The target is a ribosomal-protein-alanine N-acetyltransferase from Longimicrobium.

Target sequence: MLTPMRLTTPRLIVRLAEADDVSEIVRFFSDNREHLAESRPRMGAEFFTAGFWAAQVRANLAEFRDGRSVRLFFFDAARPERVVGNANFTQIFRSPAYCCVLGYGLDREYEGRGVMREALEAALGYMFTEQNMHRIEANYIPRNERSGRLLRRLGFVVEGFARDYLLLNGKWEDHVRTSLTNPAWREY

Starting nanobody, numbered sequentially along the chain: QVQLQESGGGLEQPGGSLRLSCATSGVNFKFYATGWYRQAPGKQRELVATFISSDSIIYADFVEGRFTISRDNAKNTVYLQMNGLRPEDTAVYYCHAQTIFKLEGRPRQYWGQGTQVTVSS

Co-folded model of the target and the binder:
């Protein structure tokens, strides 16, 4: 079955991955392993294998169908087989919270050109308009100034500071807590 | 569920002014392009002015600096200030909203019921 959703923007296709995407996903994470490592939990060696991602792609599709997550990959519209980033909406709670948590990453070679902003504007729009979310949380390590500026530009508001929020590269890292709410949210 | 309701149309003389208002419900301006289209009798609906995103605006060439689109986020309202009205501006004016992304190749689009603007000749 084809995925139930496919977003397009001028430079990107944004959708859930399918089985045919597995080798490219492995390439994306392998090529960007060091680039993304500072802001991510330590990954075991199996994370960088086709076997792991074949299973993960199936799980992601099942979770999407059940409304438990929306795990998106960004593809270059000019080279639609090439994965350039991802965004995961997880910890989805419905009534009465209507909230979720956003994490994201971008290929090093696509940084500095507004690609992540373009991708997240579409993905956030989808979550607010099609998934009827009211609140999306995104947290970032304070020294990650790029993420802070991006989230502020997207309209996220700082709500606080999470002490020792995640274990990253053997160290408990503080995070700035931010959220974006949908003032246009309506029940049903 | 997006709802759009126009007001402020009416009869005016050439050179006169009108301000159209579009009350929105369910429209998050960060994720919708919002604006105004018009349809004169016997013609196709055409763009007048629209926000493309939160920061960018497009005006149709025929506006020639006479109309200004604006919005009030606190009131969830989009405005079209129309100055220097001409008989050619006579049309039904529609508020329009569409998502800034395409889902399955198409943006979600919404229209109001329209408000008549008539400029005497």
């Amino acid at each position: 079955m084809l995925t139930p959703m496919r977003l397009t923007t001028p430079r990107l296709i944004v959708r859930l991955a399918e089985a045919d995407d597995v080798s490219e996903i492995v390439r994306f994470f392998s090529d960007n392993r060091e680039h993304l490592a500072e802001s991510r939990p330590r990954m075991g060696a199996e994370f960088f294998t086709a076997g792991f991602w074949a299973a993960q792609v199936r799980a992601n599709l099942a979770e999407f169908r059940d409304g438990r997550s929306v795990r998106l990959f960004f593809f270059d519209a000019a080279r639609p087989e090439r994965v350039v980033g991802n965004a995961n909406f997880t910890q989805i709670f419905r009534s009465p919270a209507y909230c979720c948590v956003l994490g994201y990453g971008l290929d090093r070679e696509y940084e500095g050109r507004g690609v992540m902003r373009e991708a997240l504007e579409a993905a956030l729009g989808y979550m607010f308009t099609e998934q009827n979310m009211h609140r999306i949380e995104a947290n970032y390590i304070p020294r990650n100034e790029r993420s802070g500026r991006l989230l502020r530009r997207l309209g996220f508001v700082v709500e606080g500071f999470a002490r020792d929020y995640l274990l990253l590269n053997g160290k408990w890292e503080d995070h700035v807590r931010t959220s974006l709410t949908n003032p246009a949210w309506r029940e049903y | 569920q997006v709802q759009l309701q126009e007001s402020g149309g009416g009869l005016e003389q050439p050179g006169g002014s009108l301000r159209l208002s579009c009350a929105t419900s369910g429209v998050n301006f960060k994720f919708y392009a919002t604006g105004w289209y018009r349809q004169a009798p016997g013609k196709q609906r055409e763009l007048v002015a629209t926000f493309i995103s939160s920061d960018s605006i497009i005006y149709a060439d025929f506006v020639e600096g006479r109309f200004t689109i604006s919005r009030d986020n606190a009131k969830n309202t989009v405005y079209l200030q129309m100055n220097g009205l001409r008989p050619e501006d006579t049309a039904v004016y529609y508020c329009h909203a569409q998502t800034i992304f395409k889902l399955e190749g198409r943006p979600r689009q919404y229209w109001g019921q329209g408000t008549q603007v008539t400029v005497s000749s």

All structures and binding outcomes here are computed predictions, not laboratory measurements.

Round 1 pairs F101Y with K102E in the nanobody's CDR3 and gives a poorer predicted binder. Y101 keeps the phenylalanine's contacts with target L7, A122, G125 and Y126, and its hydroxyl reaches target E130. E102 retains the backbone hydrogen bond to target T8 and adds another bond to it, but binder L103 loses contact with target Y126. The new bonds do not pay off, and neither substitution can be blamed separately.

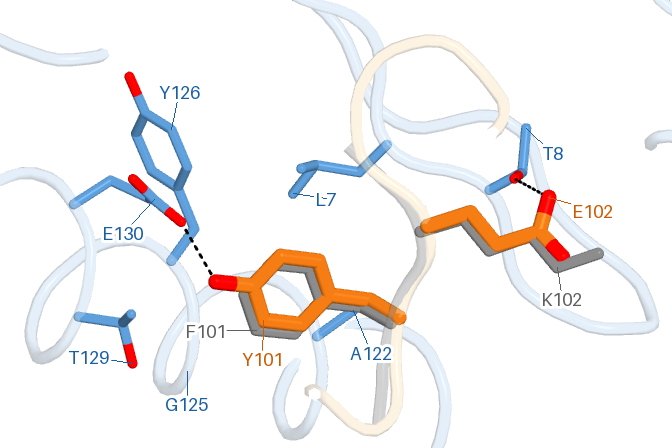
F101Y and K102E near target L7, T8, Y126 and E130, with old side chains gray, new ones orange and target residues blue. The close-ups each come from a single predicted structure, whose polar contacts are dashed; only those that persist from model to model count as bonds in the text.

Round 2 tries F31N in CDR1 with F101T, and predicted affinity is far lower, with no reliable binding pose. In the parent sequence, F31 lies against target E121, L124, G125, F128 and L180. Both original rings cover the helix around target G125, where the absence of a side chain leaves room for a flat group. Small polar replacements probably cannot fill that space.

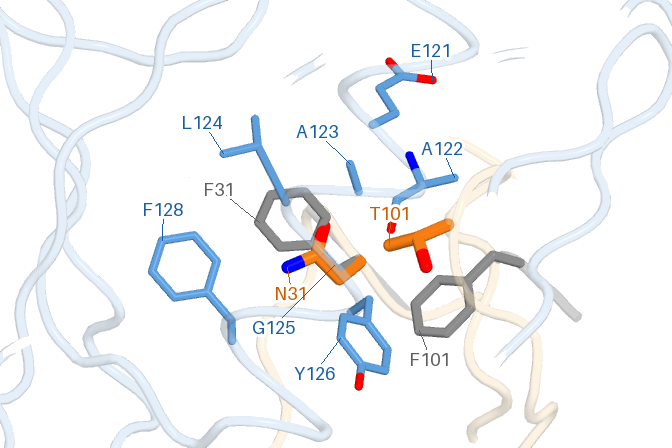
F31N and F101T laid onto the parent's pose, near target E121, L124, G125, Y126 and F128.

Round 3 combines K30R, I58K and F101Y, and the modelled interaction gets stronger. In CDR1, R30 rests on target L154 and G155, which the lysine only grazed. K58 in CDR2, like the isoleucine, has no lasting target contact. Y101 again bonds to target E130. Binder S54 gains a hydrogen bond to target R117, while binder Y32 and L103 lose packing against target T129 and Y126, respectively. The credit cannot be divided, and all three substitutions enter the parent sequence.

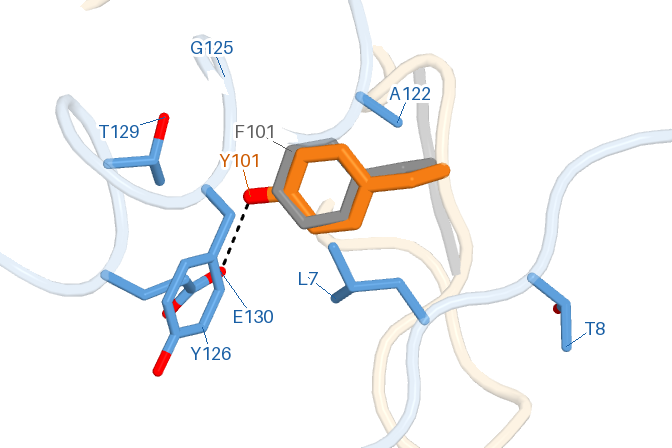
F101Y beside target L7, A122, G125, Y126 and E130.

In round 4, N28K in CDR1 is predicted to diminish binding. The asparagine's hydrogen bond to target N182 gives way to a lysine bond to the backbone of target T181 and contact with target P183. Binder R30 gains a bond to the backbone of target R153 but now sits near the similarly charged target R117, and binder S54 loses its bond to R117. These indirect changes may outweigh the new contacts.

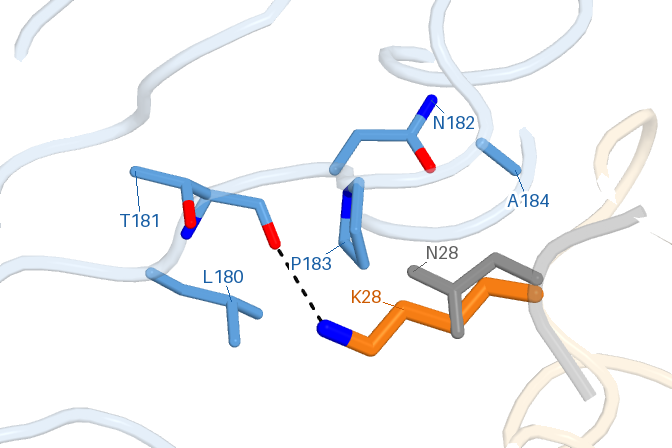
N28K beside target T181, N182 and P183.

Round 5 introduces D55N, Y101Q and R108L, giving a much poorer predicted binder that cannot be placed with confidence. D55 in CDR2 had formed salt bridges with target R117 and R153, and R108 in CDR3 had formed one with target E130. Those charge pairings disappear along with the ring at binder position 101, so any of the three losses could matter.

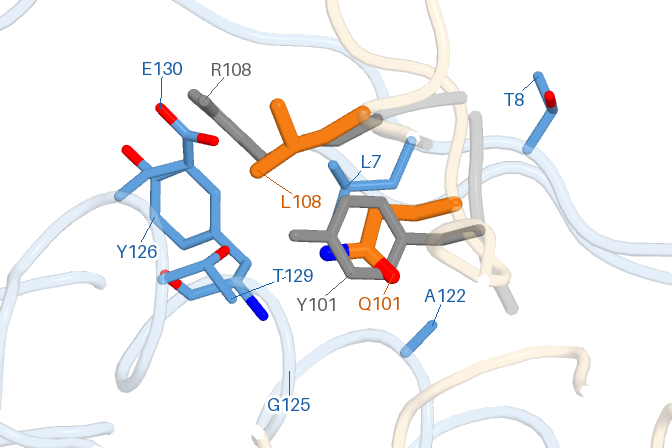
Y101Q and R108L near target L7, Y126, T129 and E130.

With N28I in round 6, predicted affinity is essentially unchanged. Isoleucine cannot make the side-chain bond to target N182, but it settles against target F128 and P183, while binder R30 bonds to the backbone of target R153. Nonpolar contact seems to be a fair trade here, and the parent sequence keeps N28.

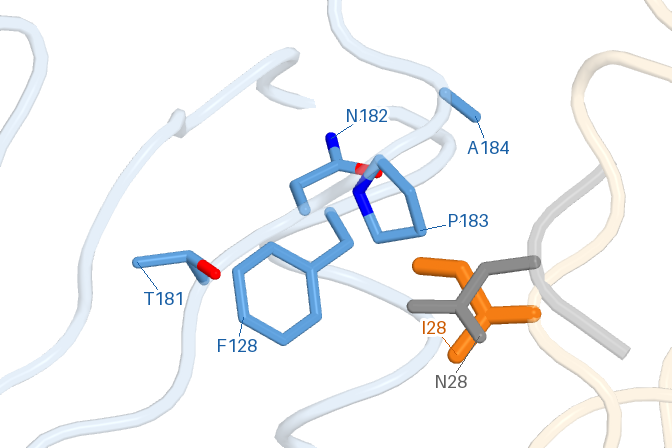
N28I near target F128, N182 and P183.

Round 7 brings together F31Y, I100K and Y101L, and the modelled interaction gets far weaker, with no dependable pose. F31Y adds a hydroxyl at a largely nonpolar patch, and Y101L removes a ring and its bond to target E130. I100K puts a charge where CDR3 had packed against target E121. Lysine might seem a good partner for that glutamate, but its own effect is hidden by the other substitutions.

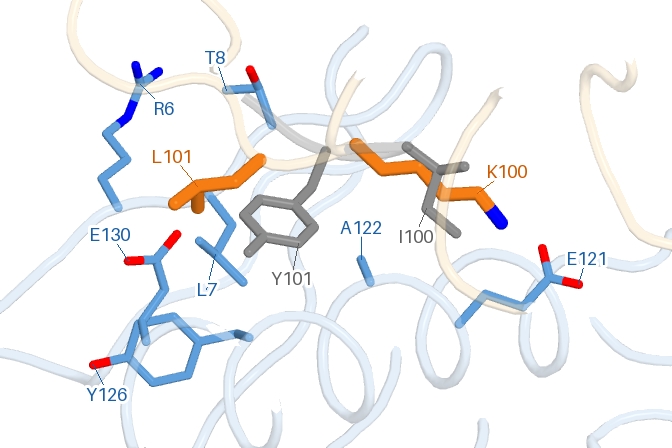
Y101L and I100K laid onto the parent's pose, near target L7, E121, Y126 and E130.

R30H and E104P, in round 8, are predicted to diminish binding sharply, leaving the pose uncertain. Histidine is shorter than the arginine that reached target L154 and G155. In CDR3, E104 had paired backbone to backbone with target R6, which lies in a strand. Proline lacks an amide hydrogen and restricts the backbone, so it could disrupt that pairing, although it is not tested alone.

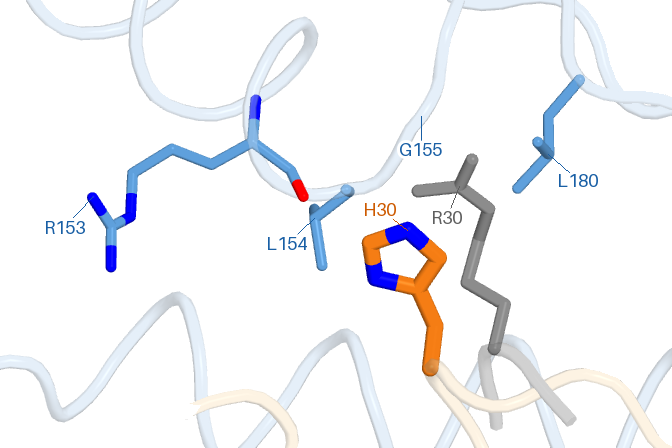
R30H near target R153, L154, G155 and L180.

Round 9 tests N28G, D55M and Y101I. Predicted affinity is much lower, and no convincing pose emerges. Glycine gives up the side-chain bond to target N182, methionine cannot form salt bridges with target R117 and R153, and isoleucine offers neither the tyrosine's flat face nor its hydroxyl. The loss may be shared among them.

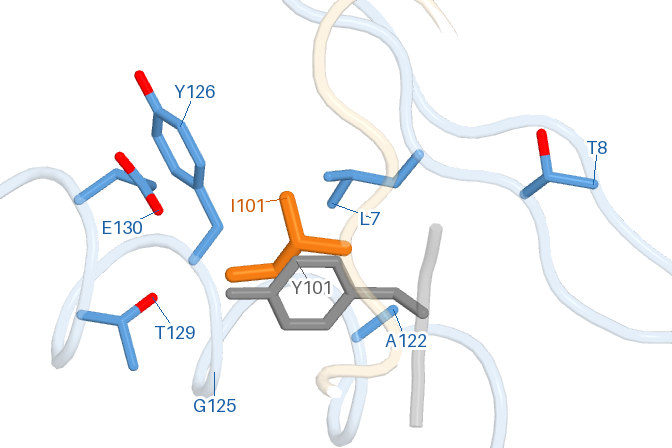
Y101I near target L7, A122, G125, Y126 and E130.

In round 10, N28T leaves the modelled interaction about as strong as before. Threonine preserves the hydrogen bond to target N182 and also touches target P183. Among smaller adjustments, binder D55 gains packing against target R117, while binder F31 loses contact with target E121. Position 28 appears to accept compact, uncharged side chains, and the parent sequence stays as it is.

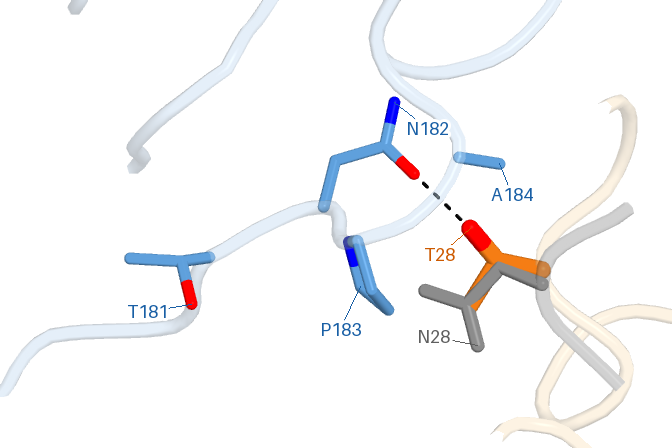
N28T beside target N182 and P183.

Round 11 makes the single substitution I100L, which is predicted to boost binding. Leucine lies against target E121 just as isoleucine did, and the only added contact is a bond from binder R30 to the backbone of target R153. That bond also appeared in variants that did not improve, so the contacts do not explain the gain. Leucine's different branching may simply fit better, and L100 joins the parent sequence.

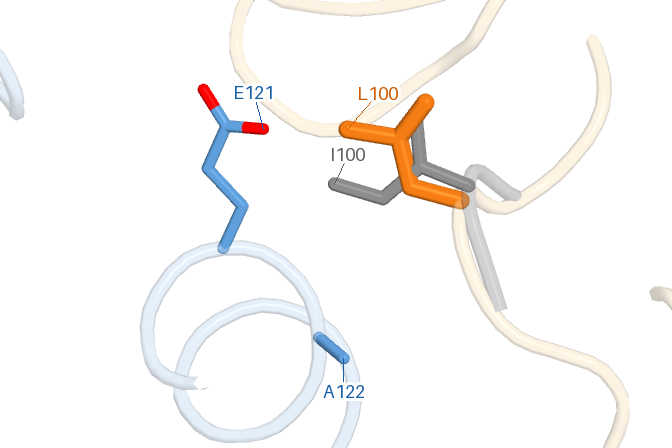
I100L beside target E121 and A122.

E104N, in round 12, makes little difference to predicted affinity. Asparagine keeps the hydrogen bonds to the backbone of target R6, gives up packing against that residue and adds a bond to the backbone of target P4. The negative charge therefore seems dispensable here. The parent sequence retains E104.

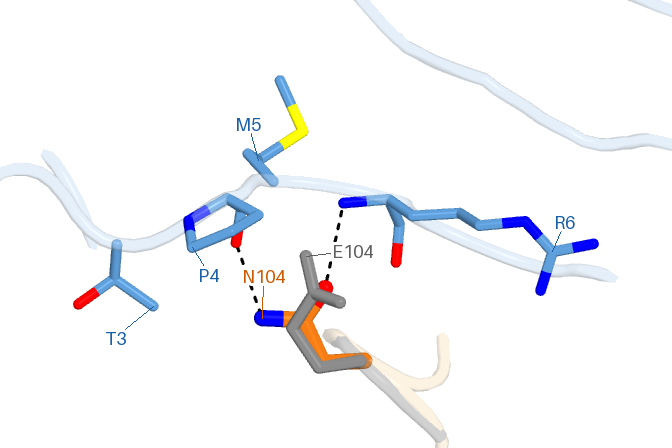
E104N beside target P4, M5 and R6.

Round 13 tries Y101W and yields a poorer predicted binder. Tryptophan still covers target A122, G125 and Y126 and reaches target T129, but it loses target L7 and both the packing and the hydrogen bond with target E130. Binder Y32 also loses a hydrogen bond it makes to T129 in the parent sequence. The larger ring system apparently fits less well between the target's strand and helix.

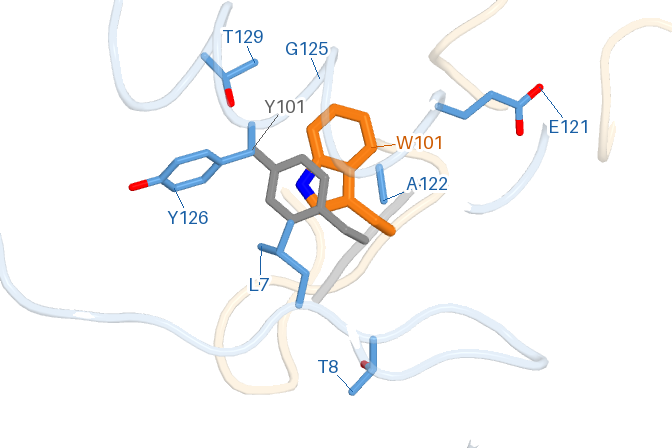
Y101W near target L7, A122, G125, Y126 and T129.

In round 14, Y101F with E104S makes the modelled interaction much weaker. Phenylalanine keeps most of the ring contacts but loses target E130, while serine keeps only the backbone-to-backbone bond with target R6. Binder Y32 switches from bonding to packing with target T129, and binder D55 picks up a salt bridge with target R153. The lost polar contacts at binder positions 101 and 104 plausibly matter, though their shares are unknown.

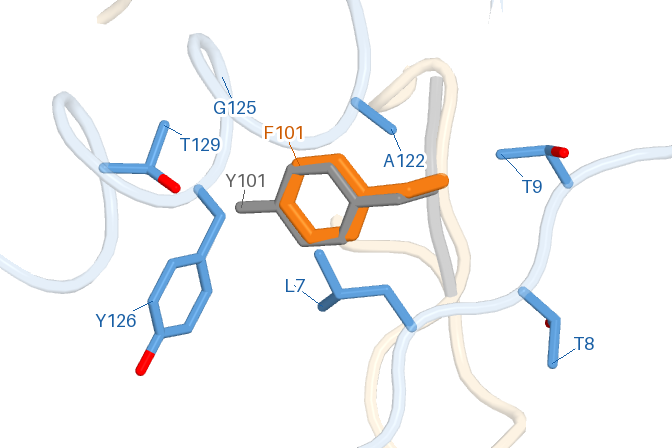
Y101F near target L7, A122, G125 and Y126.

Round 15 tests L100D, and predicted affinity is far lower, with no trustworthy pose. The leucine had rested on target E121. Aspartate offers less nonpolar surface and would put a negative charge beside that glutamate, so repulsion and lost packing are both likely causes.

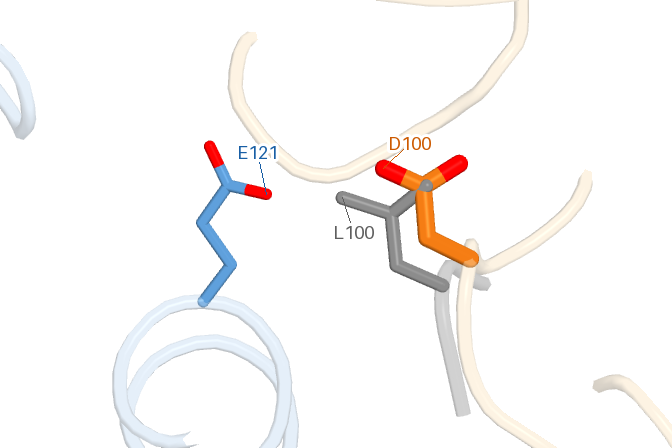
L100D beside target E121.

Round 16 combines Y32A in CDR1 with E104N and produces a better predicted binder. A32 gives up the tyrosine's bond to target T129 and has no steady target contact, while N104 keeps the bonds to the backbone of target R6. Binder G26 now pairs with the backbone of target A184, and binder N28 touches target F128 and bonds through its backbone to T129. These gains come at the cost of the bond from binder R30 to target R153 and some CDR3 packing against target M5 and E130.

Since E104N alone changed little in the same parent sequence, the benefit probably comes from Y32A or from the combination. Removing the bulky ring may let CDR1 settle differently against the target. Both substitutions are kept.

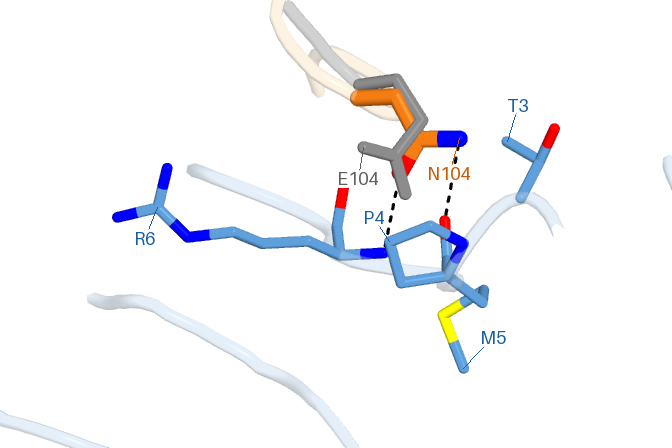
E104N near target T3, P4, M5 and R6.

The best design overall carries K30R, Y32A, I58K, I100L, F101Y and E104N. It is a far better predicted binder than the starting nanobody, and its interface is modelled with confidence.

Final sequence: QVQLQESGGGLEQPGGSLRLSCATSGVNFRFAATGWYRQAPGKQRELVATFISSDSIKYADFVEGRFTISRDNAKNTVYLQMNGLRPEDTAVYYCHAQTLYKLNGRPRQYWGQGTQVTVSS

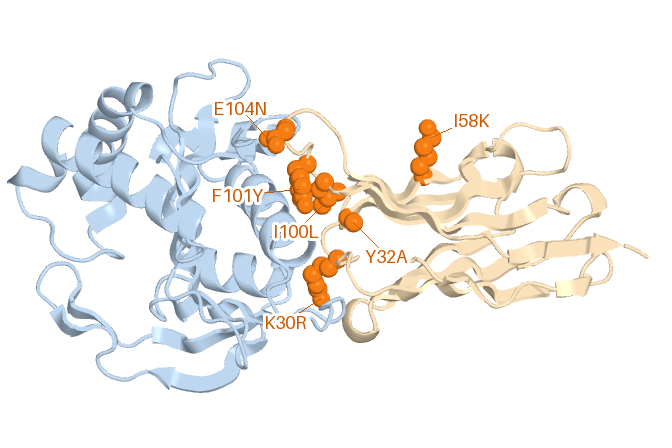
The whole final complex, with the target pale blue, the binder pale orange and side chains that differ from the start shown as orange spheres.

The predictions favor a binder that covers the target helix around G125 with aromatic rings: phenylalanine at binder position 31, reaching target L124, F128 and L180, and tyrosine at 101, spanning target L7, Y126 and E130. They favor leucine at binder position 100 against target E121, and a CDR3 backbone free to pair with target R6 and T8, with asparagine or glutamate at 104. Around this core, the best design pairs binder D55 with target R117 and binder R108 with target E130, and rests binder R30 on target L154. Binder position 28 accepts asparagine, threonine or isoleucine, and a small residue appears to suit 32.

The clearest substitutions to avoid, each predicted to weaken binding on its own, are aspartate at 100, tryptophan at 101 and lysine at 28. Replacing the rings with nonaromatic side chains, removing the salt bridges or putting proline at 104 also looks unfavorable, though that evidence comes only from combined substitutions.